The target is a CENP-V/GFA domain-containing protein from the fungal order Botryosphaeriales. Its binding site combined loops, strands and short helices, with exposed hydrophobic side chains bordered by charged ones.

Target sequence: MSSDNLITYRGNCHCGQVKFTAALRDIRTYPIIRCNCSICTKNGYLLVYPKRENVKFISGEDSLSDYLFATKTKPHRFCRNCGTSILIDFEKADVEALRSIFAVNLRTFVDIEDVMNELQFRDVDGKSKCNPPYQVPF

Starting design, a 75-residue helical minibinder: SIFASISEEQLAAASNEEEWEKLARELAEEIRRAQSSNNGDAEDPEFREEAIILLIYIIQEGGDDFVAYFLSMLQ

Predicted starting complex, target first:
Amino acid sequence: MSSDNLITYRGNCHCGQVKFTAALRDIRTYPIIRCNCSICTKNGYLLVYPKRENVKFISGEDSLSDYLFATKTKPHRFCRNCGTSILIDFEKADVEALRSIFAVNLRTFVDIEDVMNELQFRDVDGKSKCNPPYQVPF
Amino acid sequence: SIFASISEEQLAAASNEEEWEKLARELAEEIRRAQSSNNGDAEDPEFREEAIILLIYIIQEGGDDFVAYFLSMLQ
């Protein structure tokens, strides 16, 4: 019964090949997670977590490619043409409860830059929680 | 039953890293126990990472309806 107050957000990759909607509670009403781990930092993630059933691709799902690392159980999906990071898919997560959600990159939402100052952010120190730590590849 | 003891106040109070980590560790142990399995290890970094992500989702969803939904997902 918690789905009654969902707002449908539109998102797209920069080239426009990938277009989708995500239905979420008003993103202004809860803190948006800003993680400093290596992948979140390099991809610029600001993550929100819609239910899988509330994410719909309008077009271009077949333009996505997967990046897999570490355990290779959580594909990071990005537009293979323009490189825009779209979401993380938890379908194969060890914790069964996670398999019903995505982590979606808020930065892909239409006109998100116009409301960025209205959002509340919570910084999470994912970098210090990584075990093993990210190895700089030099 | 165990997740009925995690109140909205505790979820809201988990606003700093130490409280979040404590709740995630407790949640990971209780998920393992609720699944009636010894395959999971509460100290497993991957399992703990996923428990933290789930806690973040709980906070995002907030409210009594989410608590009930969360408990149903763990059964």

All structures and outcomes described here were computed, and none was measured in an experiment.

At the outset, the binder's third helix made most of the contacts. Its Ile53, Leu54, Ile56 and Tyr57 covered a patch that included target Tyr49, Phe90, Leu98 and Ile101. Each variant was compared with the parent sequence, the best design up to that point.

## Variant 1: A12V

A12V enlarged a first-helix alanine that had no steady contact with the target. Predicted affinity fell, and the variant could not be placed reliably. The contacts offered no explanation, although valine generally suits a helix less well than alanine.

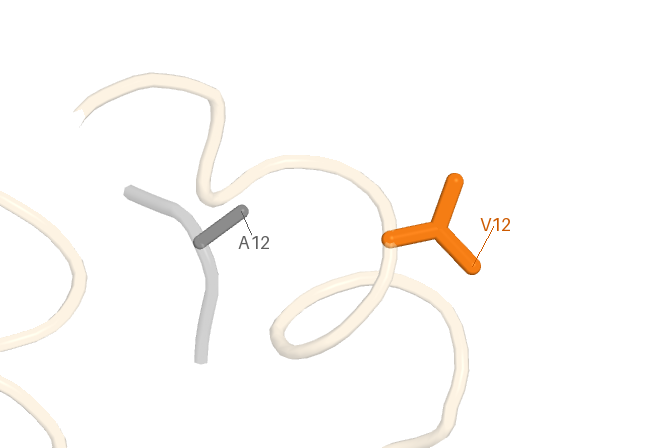
A12V overlaid on the parent's pose, with the old side chain gray and the new one orange; target residues, blue in close-ups, are too distant to appear. Each close-up shows one of several predicted models, with close polar atoms joined by dashes; some don't hold up in repeat predictions, and the text doesn't count them.

## Variant 2: A14K, Q60E, Y69F

Ala14 grazed target Arg122, and Tyr69 grazed target Lys51 and Ser100. Gln60 lay against target Tyr30 and hydrogen-bonded to the backbone of target Tyr49. The modelled interface deteriorated, leaving no dependable pose. Glutamate lacks glutamine's side-chain hydrogen-bond donor, a possible cause, but the three mutations were not separated.

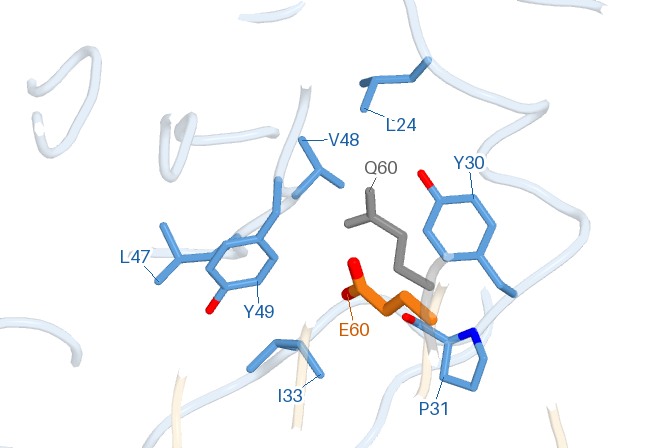
Q60E among target residues including Tyr30, Pro31, Val48 and Tyr49.

## Variant 3: S15A

S15A removed a hydroxyl from a loop residue that stood clear of the target. Predicted affinity held level. The pose shifted, but alanine likewise found no partner, and the parent was kept.

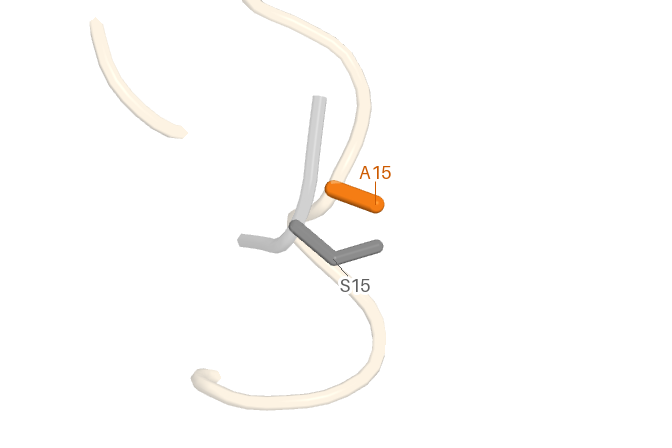
S15A with the old binder overlaid on the new pose and no target residue near enough to draw.

## Variant 4: L71D

Leu71, in the fourth helix, had no lasting target contact before its replacement by aspartate. The mutation was predicted to boost binding. Asp71 formed a salt bridge with target Arg122, and in a shifted pose binder Ile59 reached target Pro31 and binder Phe70 reached target Val124. Pairing with an exposed positive charge probably helped to seat the binder. This became the parent sequence.

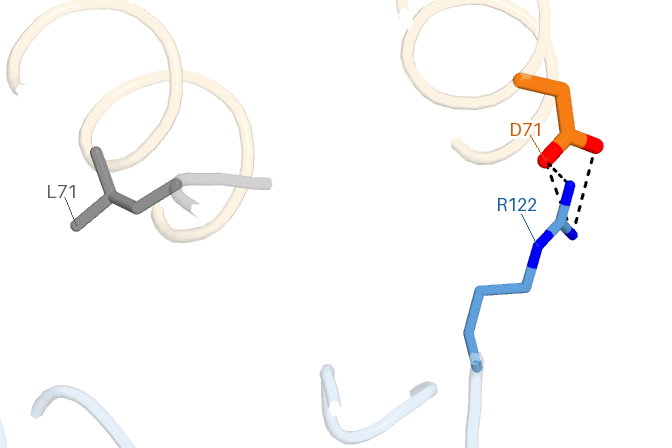
L71D beside target Arg122, with the old binder overlaid on the new pose.

## Variant 5: I52F

I52F put an aromatic ring at a third-helix position without a steady partner. Expected binding was essentially unchanged. Phe52 met target Lys129 and Cys130, while binder Glu46 lost a hydrogen bond to target Thr71, perhaps offsetting the gain. The parent stood.

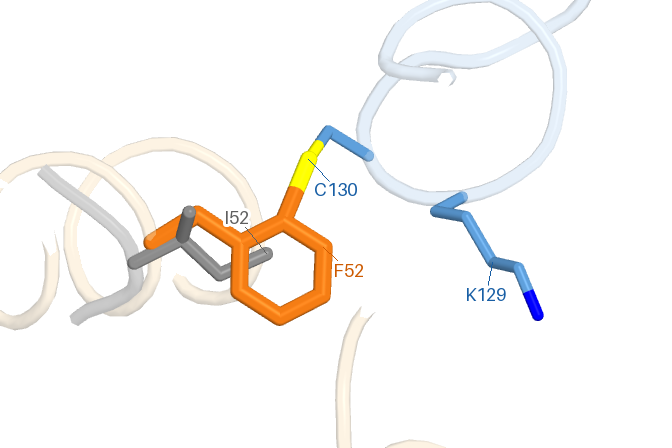
I52F next to target Lys129 and Cys130.

## Variant 6: Q60L, V67I, F70K

Gln60 still bonded to the backbone of target Tyr49, Val67 rested on target Pro31, and Phe70 lay against target Ile33 and Val124. The variant was expected to be a weaker binder, and its placement was uncertain. Leucine cannot supply glutamine's side-chain hydrogen bonds, and lysine is a poor match for a hydrophobic patch; either could have contributed.

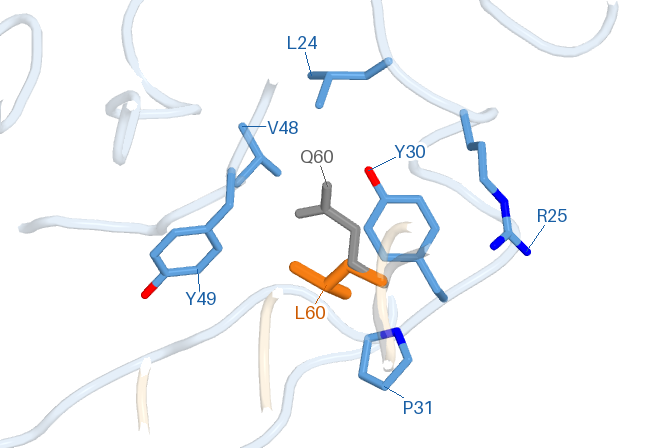
Q60L with target Arg25, Tyr30, Val48 and Tyr49 among its neighbors.

## Variant 7: E8Y, D44Q, R48F

Glu8 touched target Ser100 and the like-charged Glu96, Asp44 sat near target Asp94, and Arg48 had no regular partner. Predicted affinity stayed about the same. Tyr8 kept the Ser100 contact, while Gln44 and Phe48 engaged nothing. Relief of charge repulsion may have been cancelled as binder Glu46 lost its bonds to target Thr71 and Lys74. The mutations were dropped.

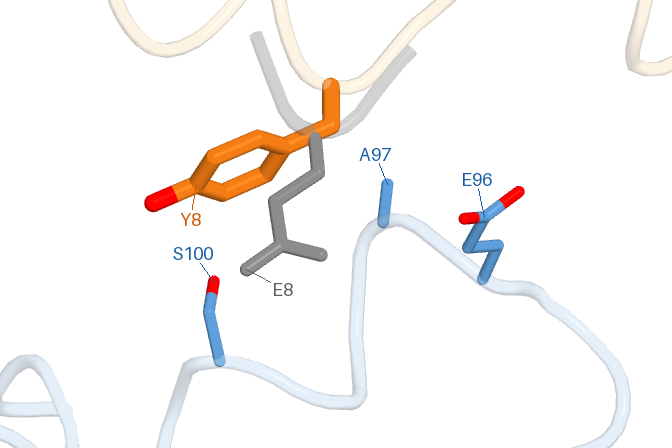
E8Y near target Glu96, Ala97 and Ser100.

## Variant 8: E9D, E50K

Glu9 lay near target Glu96. Glu50, in the third helix, formed a salt bridge with target Lys74 and hydrogen bonds to the backbone of target Asp94 and Val95. Predicted affinity fell steeply, and no credible pose emerged. Lysine at position 50 would face another positive charge and could not accept those hydrogen bonds, though E9D may have shared the blame.

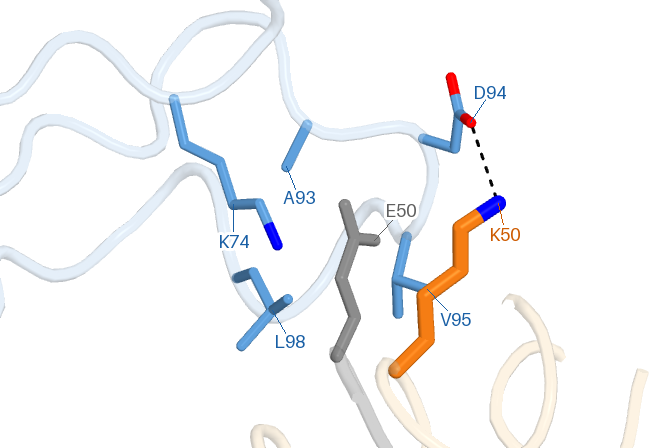
E50K amid target Lys74, Ala93, Asp94, Val95 and Leu98.

## Variant 9: E50M

E50M alone replaced the same glutamate, which also leaned on target Val95 and Leu98, with a neutral side chain. It was predicted to diminish binding, and the binder had no well-defined position. This parent apparently relied on the carboxylate's polar bonds, which methionine could not make.

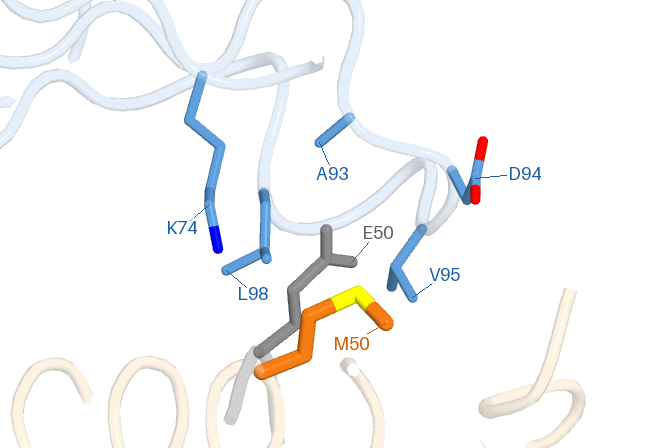
E50M with target Lys74, Asp94, Val95 and Leu98 around it.

## Variant 10: E50K, I53L, V67I

Charge reversal at Glu50, the partner of target Lys74, accompanied two conservative mutations. Ile53 contacted target Tyr49, Phe90 and Leu98, and Val67 contacted target Pro31. The modelled interface deteriorated severely, with no trustworthy pose. E50K, shared with variant 8, was the likeliest cause, although it was never tested alone.

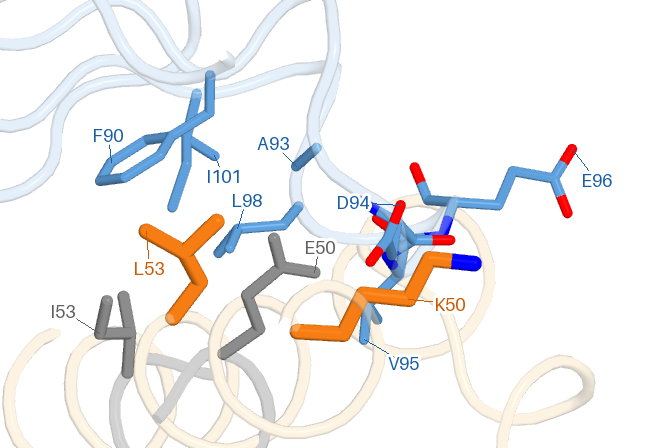
E50K and I53L overlaid on the parent's pose, near target Phe90, Asp94, Val95 and Leu98.

## Variant 11: N16T, I56N

Asn16 was a loop residue away from the interface, whereas Ile56 lay against target Ile33 and Tyr49. Predicted affinity rose sharply. Thr16 remained unengaged, but Asn56 kept both neighbors and added a hydrogen bond to Tyr49. The pose shifted, bringing binder Glu43 to target Asn131 and parting binder Ile53 from Tyr49.

An amide can lie against a tyrosine and also bond with it, which plausibly helped, but neither mutation was isolated. Both passed into the parent sequence.

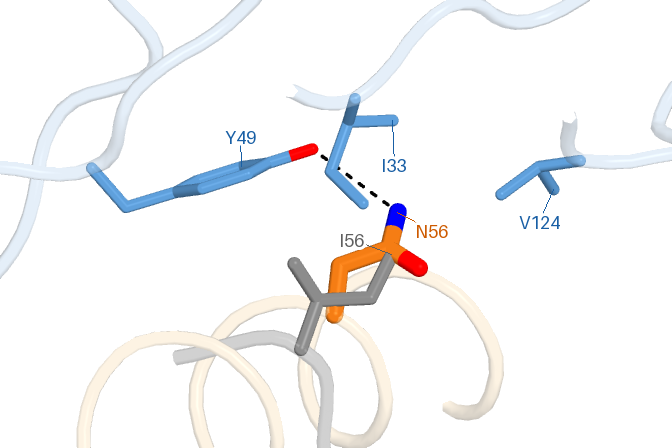
I56N beside target Ile33, Tyr49 and Val124.

## Variant 12: E8A, Y57F, E61N

Glu8 touched target Ser100 close to the acidic Glu96. Tyr57 rested on target Tyr49 and Ile101, and Glu61 formed a salt bridge with target Arg25. The modelled interface improved greatly.

Ala8 nestled against target Glu96, Ala97 and Arg99, with backbone hydrogen bonds to Glu96 and Ser100. Phe57 kept its predecessor's contacts and added target Lys51, which binder Ala14 and Trp20 also reached. Asn61 traded the salt bridge for a hydrogen bond to the backbone of target Tyr49.

A small, neutral residue at position 8 may have let the first helix approach more closely, as the bulky tyrosine of variant 7 had not. Credit could not be divided, however, and all three mutations were carried forward.

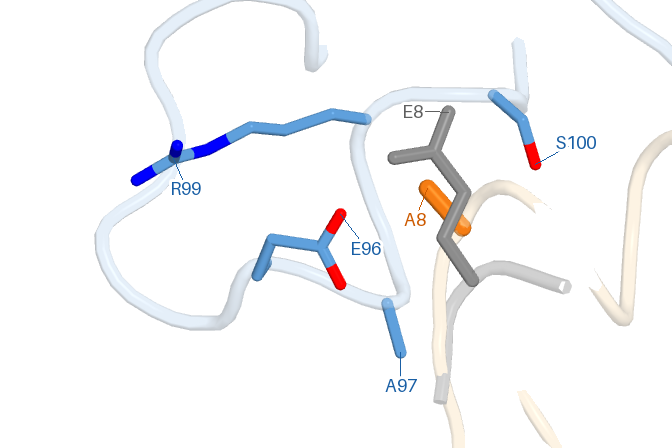
E8A against target Glu96, Ala97, Arg99 and Ser100.

## Variant 13: E17D, P45R, I52F

Glu17 brushed target Met1, Pro45 contacted target Cys130 and Asn131, and Ile52 now touched target Val124. Predicted affinity hardly moved. Asp17 stayed marginal, Arg45 bonded to the backbone of target Lys127, Ser128 and Asn131, and Phe52 added Cys130. Such exposed contacts may have been worth little in competition with water. The parent was retained.

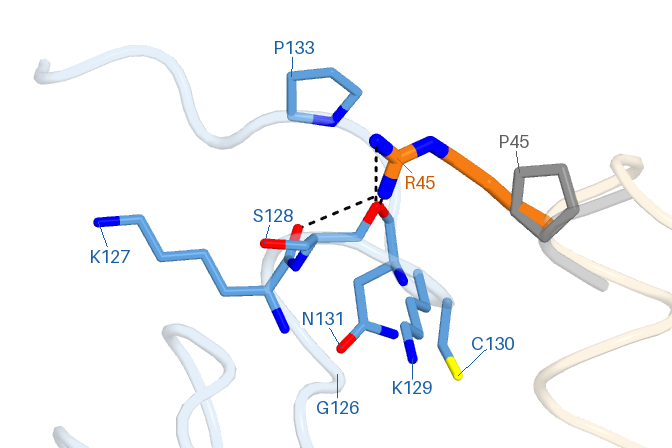
P45R alongside the target segment from Gly126 to Asn131, and Pro133.

## Variant 14: A14D, I52M, F70D

The backbone of Ala14 hydrogen-bonded to target Lys51, Ile52 touched target Val124, and Phe70 no longer had a steady partner. The variant was expected to be a much weaker binder. Met52 extended to target Lys129 and Cys130, and Asp70 only skimmed target Arg122. The Lys51 bond passed to binder Ala13, and binder Ala8 lost much of its hold. Displacement of the first helix was a plausible cause, though no single mutation could be blamed.

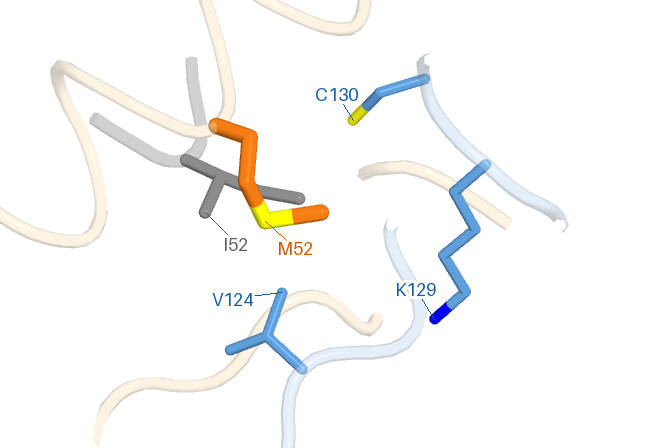
I52M near target Val124, Lys129 and Cys130.

## Variant 15: A12Y, E49V, D64R

Ala12 now bonded through its backbone to target Lys51, Glu49 paired with target Lys74, and Asp64 grazed target Arg25 and Thr29. Together the mutations were predicted to diminish binding markedly. Tyr12 kept its bond and reached target Glu53, but Val49 gave up the salt bridge, Arg64 found no partner, and binder Ala8 again loosened. The missing charge pair and added bulk in the first helix may both have mattered.

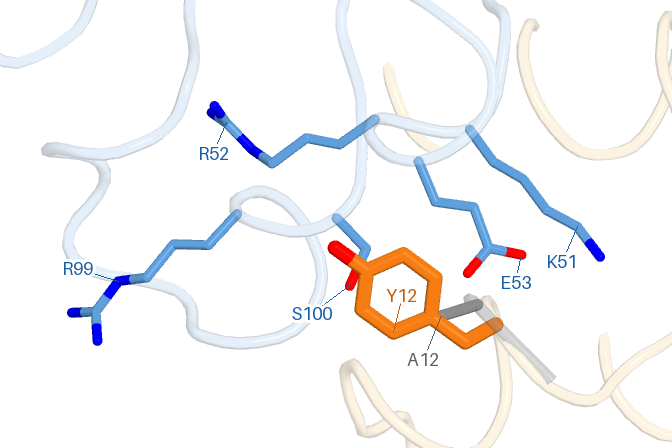
A12Y among target Lys51, Arg52, Glu53, Arg99 and Ser100.

## Variant 16: E50L

In this parent, Glu50 paired with target Lys74 and touched target Val95 and Leu98, without its earlier backbone bonds. With leucine there, expected binding remained comparable. Leu50 kept the hydrophobic contacts and lost the salt bridge. Binder Glu46 and Glu49 also paired with Lys74, which may explain why neutralizing position 50 cost less than in variant 9. Glu50 was kept.

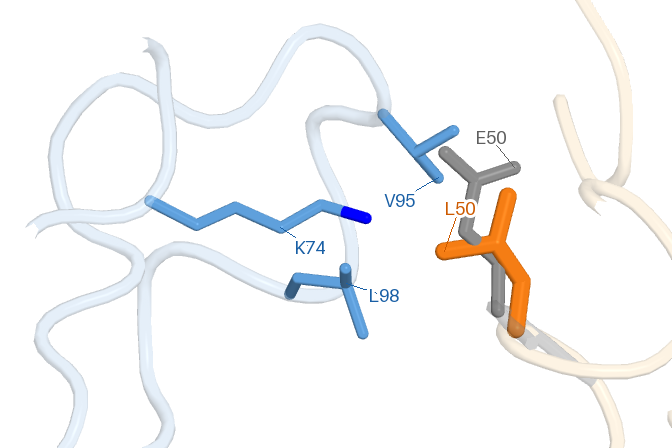
E50L beside target Lys74, Val95 and Leu98.

## Variant 17: A12V

A12V was revisited with the backbone of Ala12 now bonded to target Lys51. Predicted affinity fell. Val12 preserved that bond, but binder Ala8 lost its hydrogen bond to target Glu96 and its contacts with target Ala97 and Arg99. The branched side chain probably disturbed the shape or seating of the first helix.

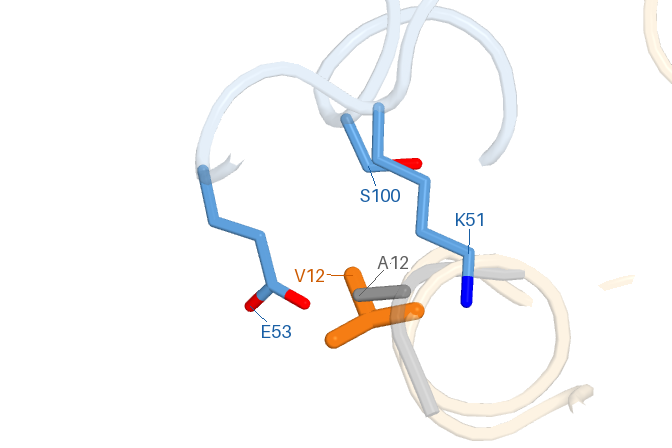
A12V near target Lys51, Glu53 and Ser100.

## Variant 18: I52F

I52F was tried alone again, with Ile52 resting on target Val124. The modelled interface neither improved nor deteriorated appreciably. Phe52 kept that contact and added target Cys130. As before, this edge of the site seemed to accept extra bulk without rewarding it.

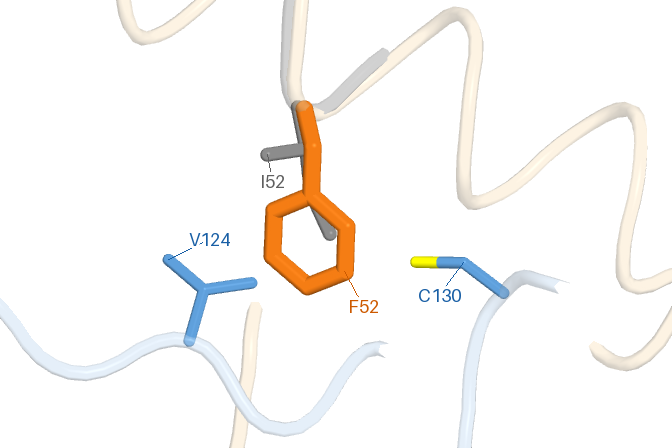
I52F against target Val124 and Cys130.

## The final design and its site

Variant 12 was the best design, carrying E8A, N16T, I56N, Y57F, E61N and L71D. Its interface was modelled with confidence, and it was expected to be a far stronger binder than the starting design.

Final sequence: SIFASISAEQLAAASTEEEWEKLARELAEEIRRAQSSNNGDAEDPEFREEAIILLNFIIQNGGDDFVAYFDSMLQ

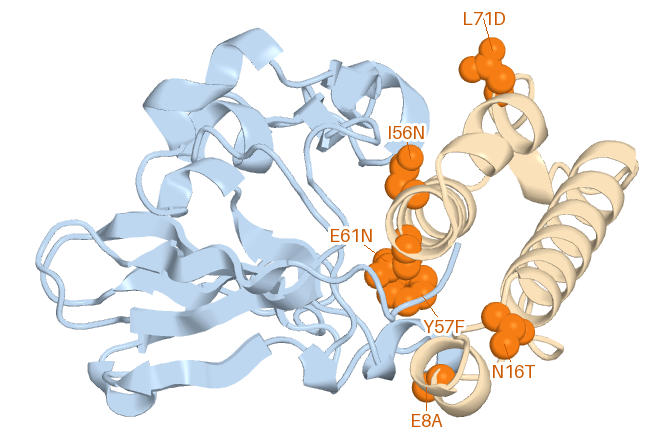
The final complex, with the target pale blue, the binder pale orange and side chains that differ from the start as orange spheres.

The predictions favored a hydrophobic center, with binder Ile53, Leu54 and Phe57 covering target Tyr49, Phe90, Ala97, Leu98 and Ile101. Beside it they favored amides: Asn56 against target Ile33 and Tyr49, and Gln60 and Asn61 bonding to the target backbone around Tyr49. Glutamates at binder positions 46, 49 and 50 complemented target Lys74, although leucine was tolerated at 50 in the final design. Alanines at 8, 12 and 14 brought the binder's backbone close to target Glu96, Ser100 and Lys51. Aspartate at 71 helped early, though its salt bridge with target Arg122 did not persist.

The predictions argued against larger residues at position 12, against lysine at 50 and against replacing Gln60, the last two on evidence from combined mutations only. They favored keeping the first helix close to the target over adding contacts from positions 45 and 52 around target Cys130.